Student: What surface of the bacterial protein CheD, a probable chemoreceptor glutamine deamidase, does this minibinder cover?

Target: MDLVVDIADFQVSADPRADLVTYSLGSCVGVSIWDPEAKVGGMIHYMLPESAISPEKAKLNPAMFGDTGIPALFRAAYQLGAIKKRLIVKVAGGSSLLDDNGTFNIGKRNYILLRKIFWKNGILIDSEDVGGAVSRTMRLCIGSGRVSIKSRNREVEL

Starting binder: QFFFIFLTGGNTEESLRADYKKLKREYRKLRKSLSPDDLEDLATFALQFAMYLYVKTGDRSLEKDIRAFKRELKALQ

In silico complex, binder last:
């Protein structure tokens, strides 16, 4: 069963038959977390790094921004029994689609913000598929913790 | 990347709206002739641009565009 994580949203699940899937990761960043003991998984698809650009939208939808959405994802996983030190973290996205002048650099900025949050909180990224100039689909199987990334003619397991 | 869309790349509301108008014009021209992979990349970029502009301006007219880009991407899934 596919649980679709929309842009500017996150989900968590403990259902071993479910997959969390997010499509169309461009400059946005997808983060999967998985606790192999609790069998809890989560995924966020955030689009902008810092909530300061629109504090009111961040109140209504924390998942839109990395700085508010990433903590919300972890807290939701904890409520299902996940423990921080057990979480396996995988990252995808942050590409520069059609931006040959590098004008927005939103993908790079999203990734830098993520690294800053994880360094401050002692969280290690297990594996990643970031940057470049492609859109990506990220899938987490809750039952196994397998994460796959699909882009054009390419599919890889992280 | 079988196409380039020249954008000014400015960060002012005026520049962003001009770039978005150009992006929409090119999207309408290309969408019927692009491969599924190229259309996915174009629609992904267009969705992200529209959402960014929406966040910066609060312009509700962008909501219709955002829904249309999301529908296109869903059809490609």
């Amino acid at each position: 069963m596919d649980l679709v994580v929309d842009i500017a949203d996150f989900q968590v699940s403990a259902d071993p038959r479910a997959d969390l899937v997010t499509y169309s990761l461009g400059s946005c960043v997808g983060v999967s977390i998985w606790d192999p003991e609790a069998k809890v998984g989560g995924m966020i698809h955030y689009m902008l790094p810092e909530s300061a650009i629109s504090p009111e939208k961040a109140k209504l939808n924390p998942a839109m921004f990395g700085d508010t959405g990433i903590p919300a994802l972890f807290r939701a996983a904890y409520q299902l029994g996940a423990i921080k030190k057990r979480l396996i973290v995988k990252v995808a996205g942050g590409s520069s689609l059609l931006d040959d002048n590098g004008t927005f650099n939103i993908g790079k900025r999203n990734y830098i913000l993520l690294r800053k949050i994880f360094w401050k909180n002692g969280i290690l990224i297990d594996s990643e598929d970031v940057g470049g100039a492609v859109s990506r689909t990220m899938r987490l199987c809750i039952g196994s913790g397998r994460v796959s990334i699909k882009s054009r003619n390419r599919e890889v397991e992280l | 990347q079988f196409f380039f869309i020249f954008l000014t790349g400015g960060n002012t509301e005026e520049s962003l709206r001009a770039d978005y108008k150009k992006l929409k014009r090119e999207y309408r021209k290309l969408r019927k002739s692009l491969s599924p992979d190229d259309l996915e990349d174009l629609a992904t970029f267009a969705l992200q641009f529209a959402m960014y502009l929406y966040v910066k301006t609060g312009d509700r007219s962008l909501e219709k565009d955002i829904r249309a880009f999301k529908r296109e991407l869903k059809a490609l899934q």

Tutor: Mostly loops. The binder's second helix runs from target R152 and S135, past greasy L97 and L98 and the G26–S27–C28 loop, to a hydrophobic patch around I53 and F104. The binder's tail meets target Y23. All structures and binding effects here are computed, and only experiments could confirm them.

Student: What does L7N do, in the binder's opening loop?

Tutor: It underperforms in silico. Leucine grazes target N101, and asparagine grazes T103 too, but binder F3 loses its packing against target L98. The more polar residue may unsettle this loop, so the starting design stays.

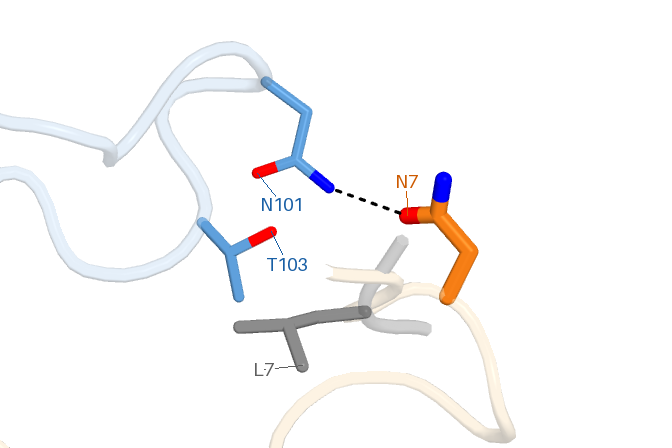
L7N near target N101 and T103, with the old side chain gray, the new one orange and target residues blue. Throughout, dashed lines are the polar contacts of just the one model drawn; a bond that most other predictions lack is treated as absent in the text.

Student: And Q1S, at the very beginning of the chain?

Tutor: The prediction is essentially unchanged. Glutamine's hydrogen bond to the backbone of target A133 gives way to glancing contacts with L98 and R152, and binder M51 loses target I7. That terminal bond seems dispensable, though Q1 is retained.

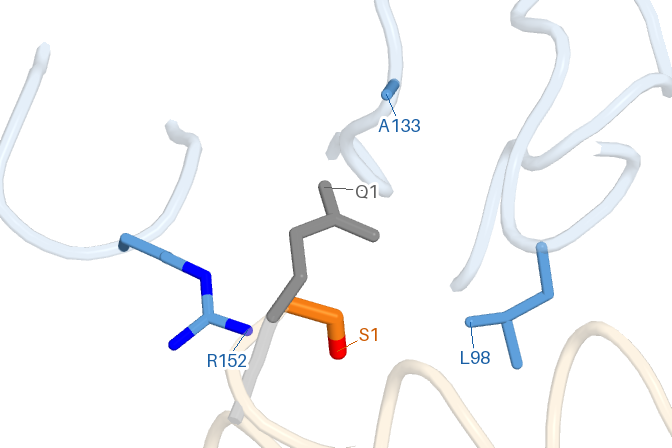
Q1S with target L98, A133 and R152.

Student: What about K56L in the second helix, with Q77R at the tail?

Tutor: This variant comes out ahead in the prediction and becomes the best design so far. Leucine nestles against target I53, which lysine only brushed, a natural hydrophobic pairing. Arginine rests against target Y23 as glutamine did, and its positive charge could suit that aromatic ring. Either substitution might be responsible.

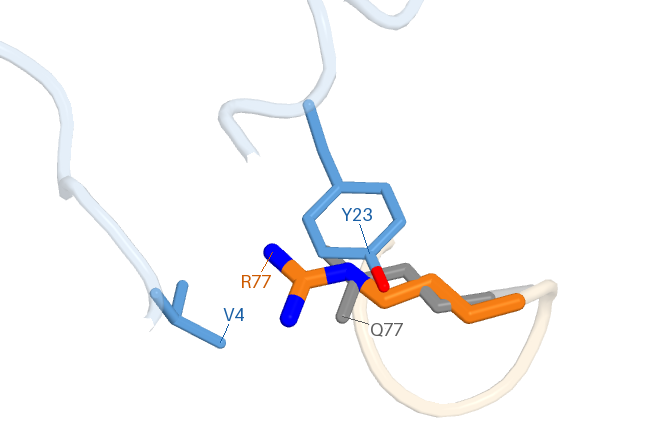
Q77R beside target V4 and Y23.

Student: How does Q48T fare, midway along the second helix?

Tutor: The predicted effect is positive, and it is carried forward. Glutamine lies against target G26, S27 and C28, hydrogen bonding to the backbone and side chain of S27. The shorter threonine gives up those bonds and only skims target I7, S27, C28 and M47. The contacts don't explain the gain.

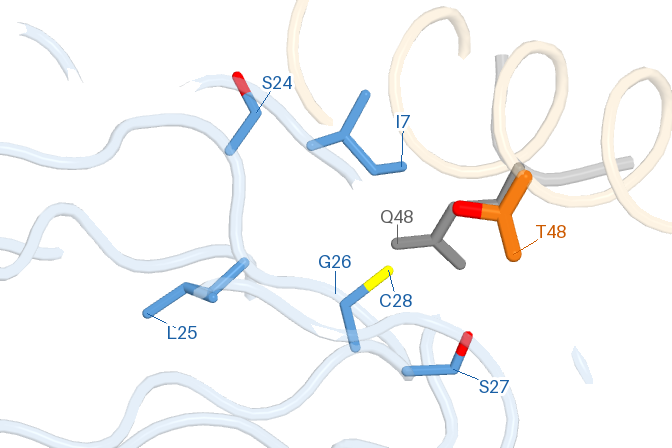
Q48T with target I7 and the stretch from S24 to C28.

Student: Suppose we add F45Y and L47N, in the same helix.

Tutor: The pair comes out behind in the prediction and is dropped. Tyrosine keeps phenylalanine's contact with target L98 and adds L97, and binder E40 gains a hydrogen bond to target S24. However, asparagine loosens leucine's packing against target I7. Both substitutions bring polar groups toward greasy surfaces, which may be the cost.

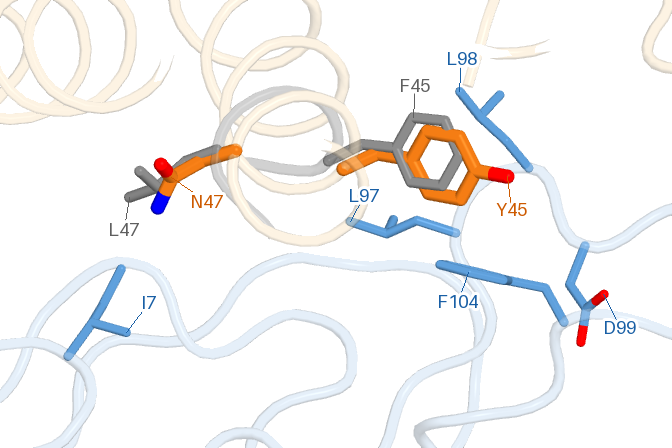
F45Y and L47N with target I7, L97, L98, D99 and F104.

Student: What happens with R77M alone?

Tutor: It underperforms by a large margin in silico, so arginine stays. Methionine still lies against target Y23, so mere contact is apparently insufficient. I would infer that arginine's charged, hydrogen-bonding tip matters here.

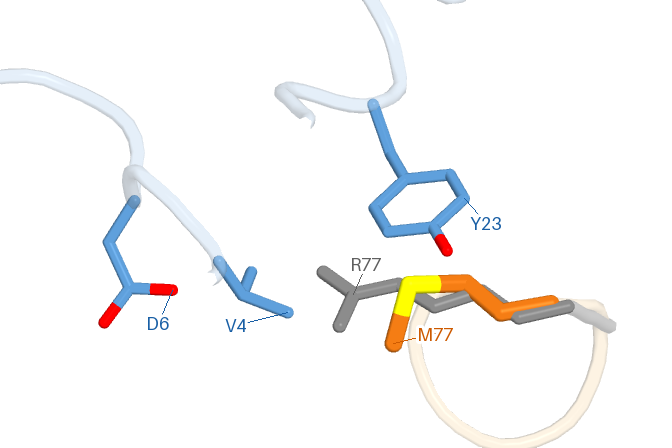
R77M near target V4, D6 and Y23.

Student: And F45L, with K70D in the third helix?

Tutor: The predicted effect is negative, and neither is kept. Leucine meets target L98 as phenylalanine does, while aspartate loses lysine's faint contact with target I7. New hydrogen bonds from binder E40 and D41 to target S24 and S135, respectively, don't rescue it. The smaller side chain at 45 or the charge reversal at 70 could be to blame.

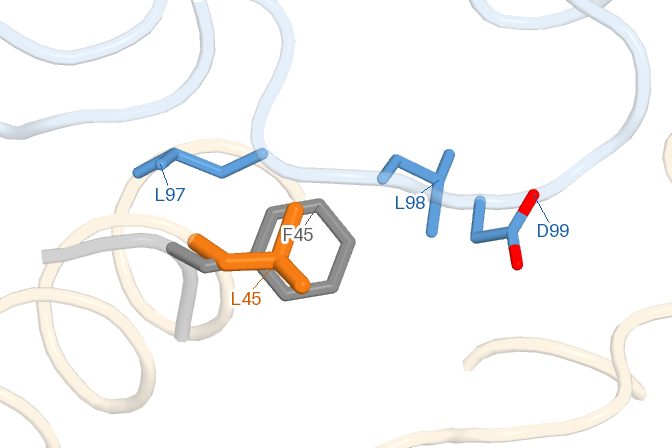
F45L beside target L97, L98 and D99.

Student: What about T48E, with G58D in the loop after the second helix?

Tutor: This variant outperforms the best design so far in silico and replaces it. Where threonine made light contact, glutamate hydrogen bonds to the backbone of target G26, S27 and C28 and to the S27 side chain. A carboxylate is well suited to a loop's backbone NH groups. Aspartate forms a salt bridge with target K57, where glycine had no lasting partner. Binder T44 and F45 also gain packing against target S135 and L97, while binder L47 eases off target I7. The two substitutions' contributions can't be separated.

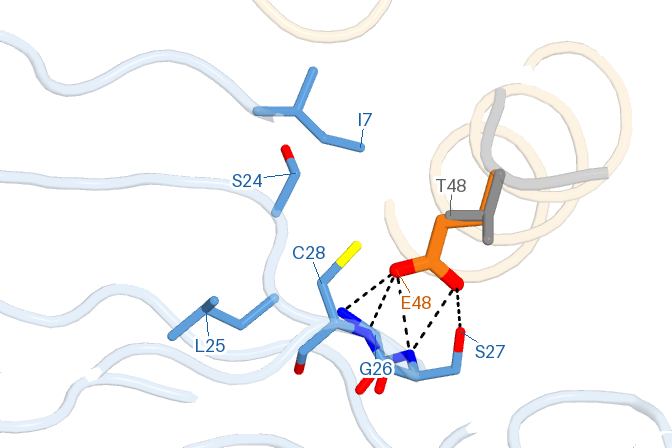
T48E with target I7 and the loop residues S24 to C28.

Student: Does E14A in the first helix, with A50T in the second, change things?

Tutor: They come out level in the prediction and aren't adopted. Neither position engages the target consistently, before or after, which probably explains it.

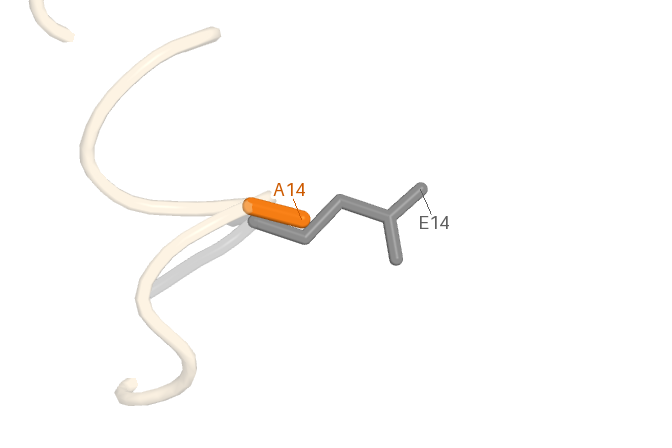
E14A, with no target residue close enough to draw.

Student: How about F6S in the opening loop, with L56K restoring the original lysine?

Tutor: The predicted effect is neutral, so F6 and L56 remain. Position 6 makes no persistent contact either way. Lysine lies against target I53 as leucine does, presumably through its carbon chain, though binder V55 loses target M64. This hints that leucine is optional and that Q77R mattered more in the earlier pair.

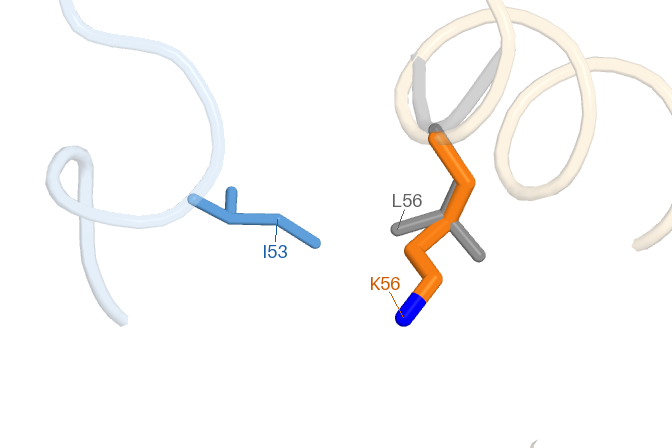
L56K next to target I53.

Student: What do K70M and R77V do toward the binder's end?

Tutor: They underperform in silico and are set aside. Methionine grazes target I7 like lysine, and valine still meets target Y23. Other binder residues gain contacts with target S24 and I7, but binder T44 and V55 lose target S135 and M64. Losing arginine is a plausible cause, given R77M, although both substitutions remove a positive charge.

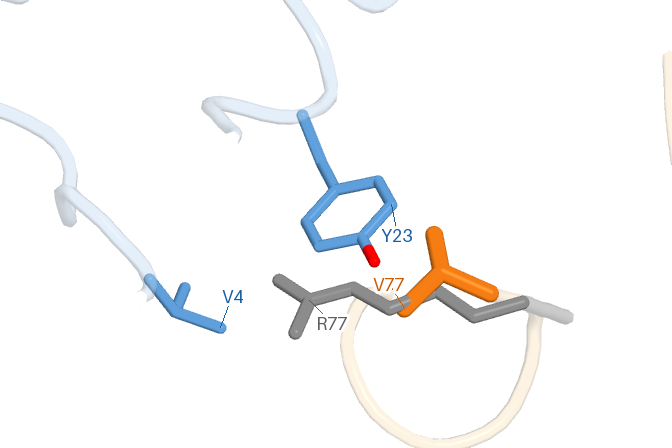
R77V near target V4 and Y23.

Student: And L47S with D58P?

Tutor: That combination comes out behind in the prediction, so it is discarded. Serine gives up leucine's light touch on target I7. Proline removes the salt bridge to target K57, and binder Y54 also stops packing against that lysine. Binder D41 picks up target V134, but the losses around K57 may outweigh it.

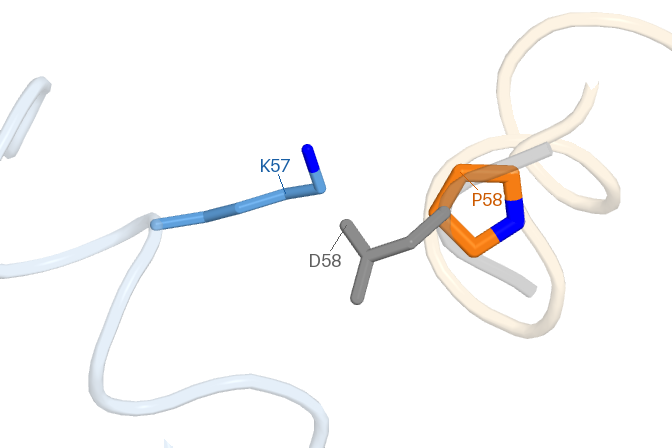
D58P beside target K57.

Student: What about E72M, in the third helix?

Tutor: It makes no real difference in silico, and E72 stays. Neither glutamate nor methionine holds a contact with the target, so swapping charge for grease probably has little to act on.

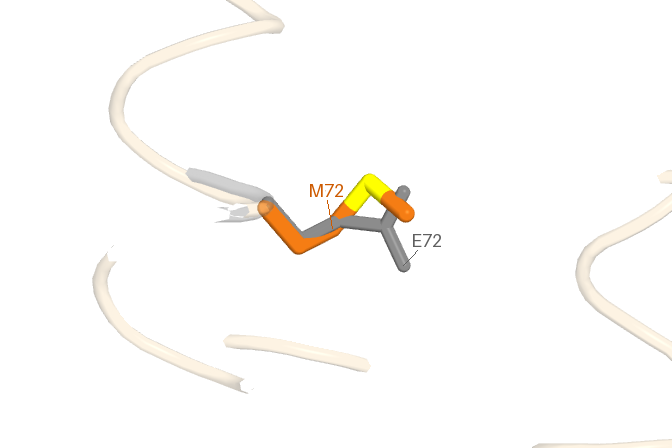
E72M, with no target residue near enough to show.

Student: How do L16N in the first helix and L73F in the third fare?

Tutor: The predicted effect is strongly negative, and both are rejected. Leucine 16 sits against target F104, whereas asparagine only brushes it and T103. Phenylalanine presses closer to target S24 than leucine 73 did, and binder D41 loses target L97. A polar amide is a poor replacement for that hydrophobic contact, though the added bulk at 73 could also hurt.

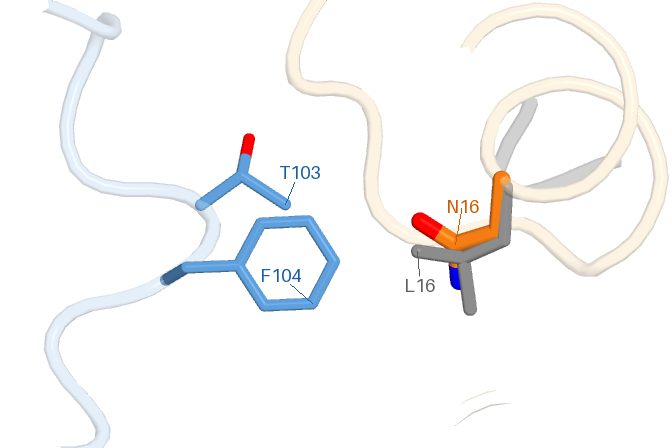
L16N with target T103 and F104.

Student: And F4A with G10Y, both in the opening loop?

Tutor: This variant underperforms in silico and isn't kept. Alanine loses phenylalanine's slight contact with target D100, while tyrosine just reaches target G102, which glycine did not. Such marginal contacts explain little, and the loop's own shape may be affected.

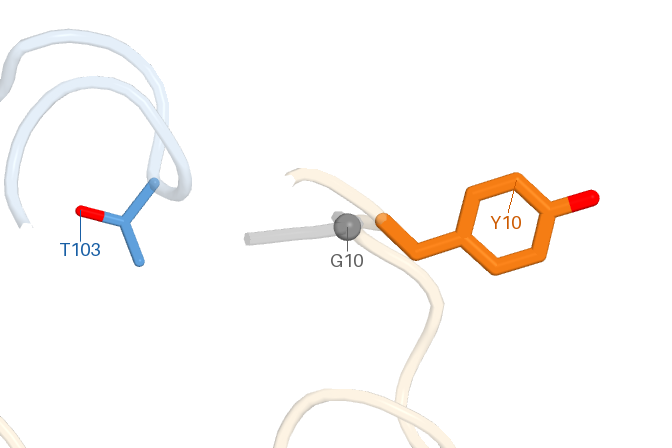
G10Y near target T103.

Student: What happens with Y54E in the second helix, plus R77I?

Tutor: It comes out far behind in the prediction and is dropped too. Glutamate might seem a match for target K57, yet it only grazes the residue that tyrosine lay against. Isoleucine leaves target Y23 for a faint contact with S24. The binder settles in a different position, gaining contacts with target G26, S95 and D100 but loosening from L97 and M64. Either substitution could drive that.

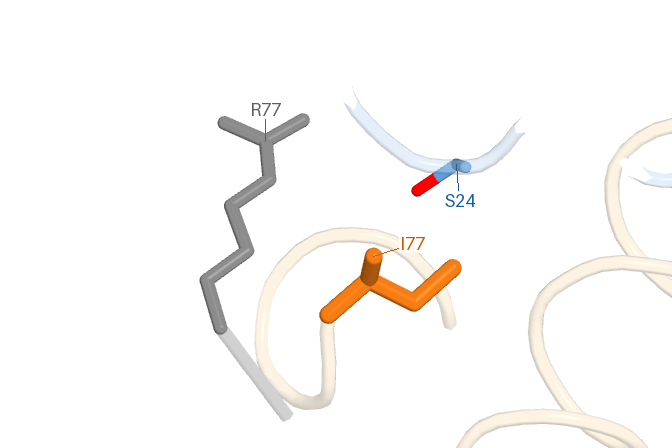
R77I near target S24.

Student: Which design is best overall, then?

Tutor: The one carrying Q48E, K56L, G58D and Q77R. It far outperforms the starting design in silico, and its interface is modelled with confidence.

Final binder: QFFFIFLTGGNTEESLRADYKKLKREYRKLRKSLSPDDLEDLATFALEFAMYLYVLTDDRSLEKDIRAFKRELKALR

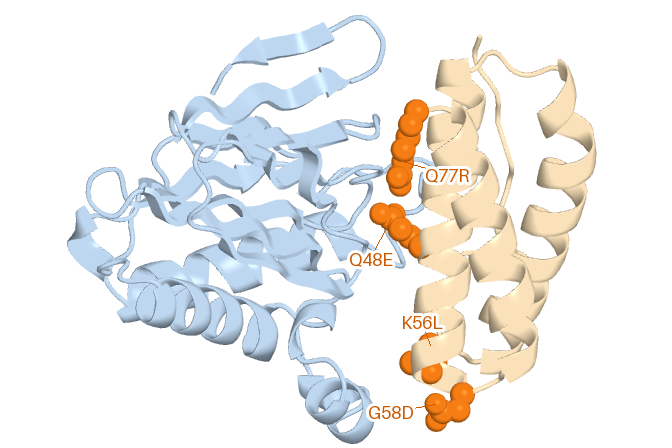
The final complex, with the target pale blue, the binder pale orange and side chains that differ from the start as orange spheres.

Student: So what does this target want from a binder?

Tutor: The predictions favor a helix that matches each patch in turn. Acidic binder residues D38 and D41 pair with target R152, and D41 also hydrogen bonds to S135. Binder E48 engages the target's G26–C28 backbone and D58 pairs with target K57, though their benefit is seen only jointly. Threonine also beats glutamine at 48, so hydrogen bonds alone don't decide that position.

Hydrophobic and aromatic side chains carry much of the rest. Binder F3 and F45 cover target L98, and L16, F49 and Y52 surround target F104. Binder M51 meets target I7 and M47, while Y54 and V55 lie against target K57, with V55 also reaching I53.

The clearest single preference is arginine at binder position 77, beside target Y23, as every variant replacing it with a hydrophobic residue falls behind. The predictions also disfavor asparagine at binder position 7 and, less certainly because those substitutions come in pairs, polar residues at 16 and 47, glutamate at 54, proline at 58 and replacing F45.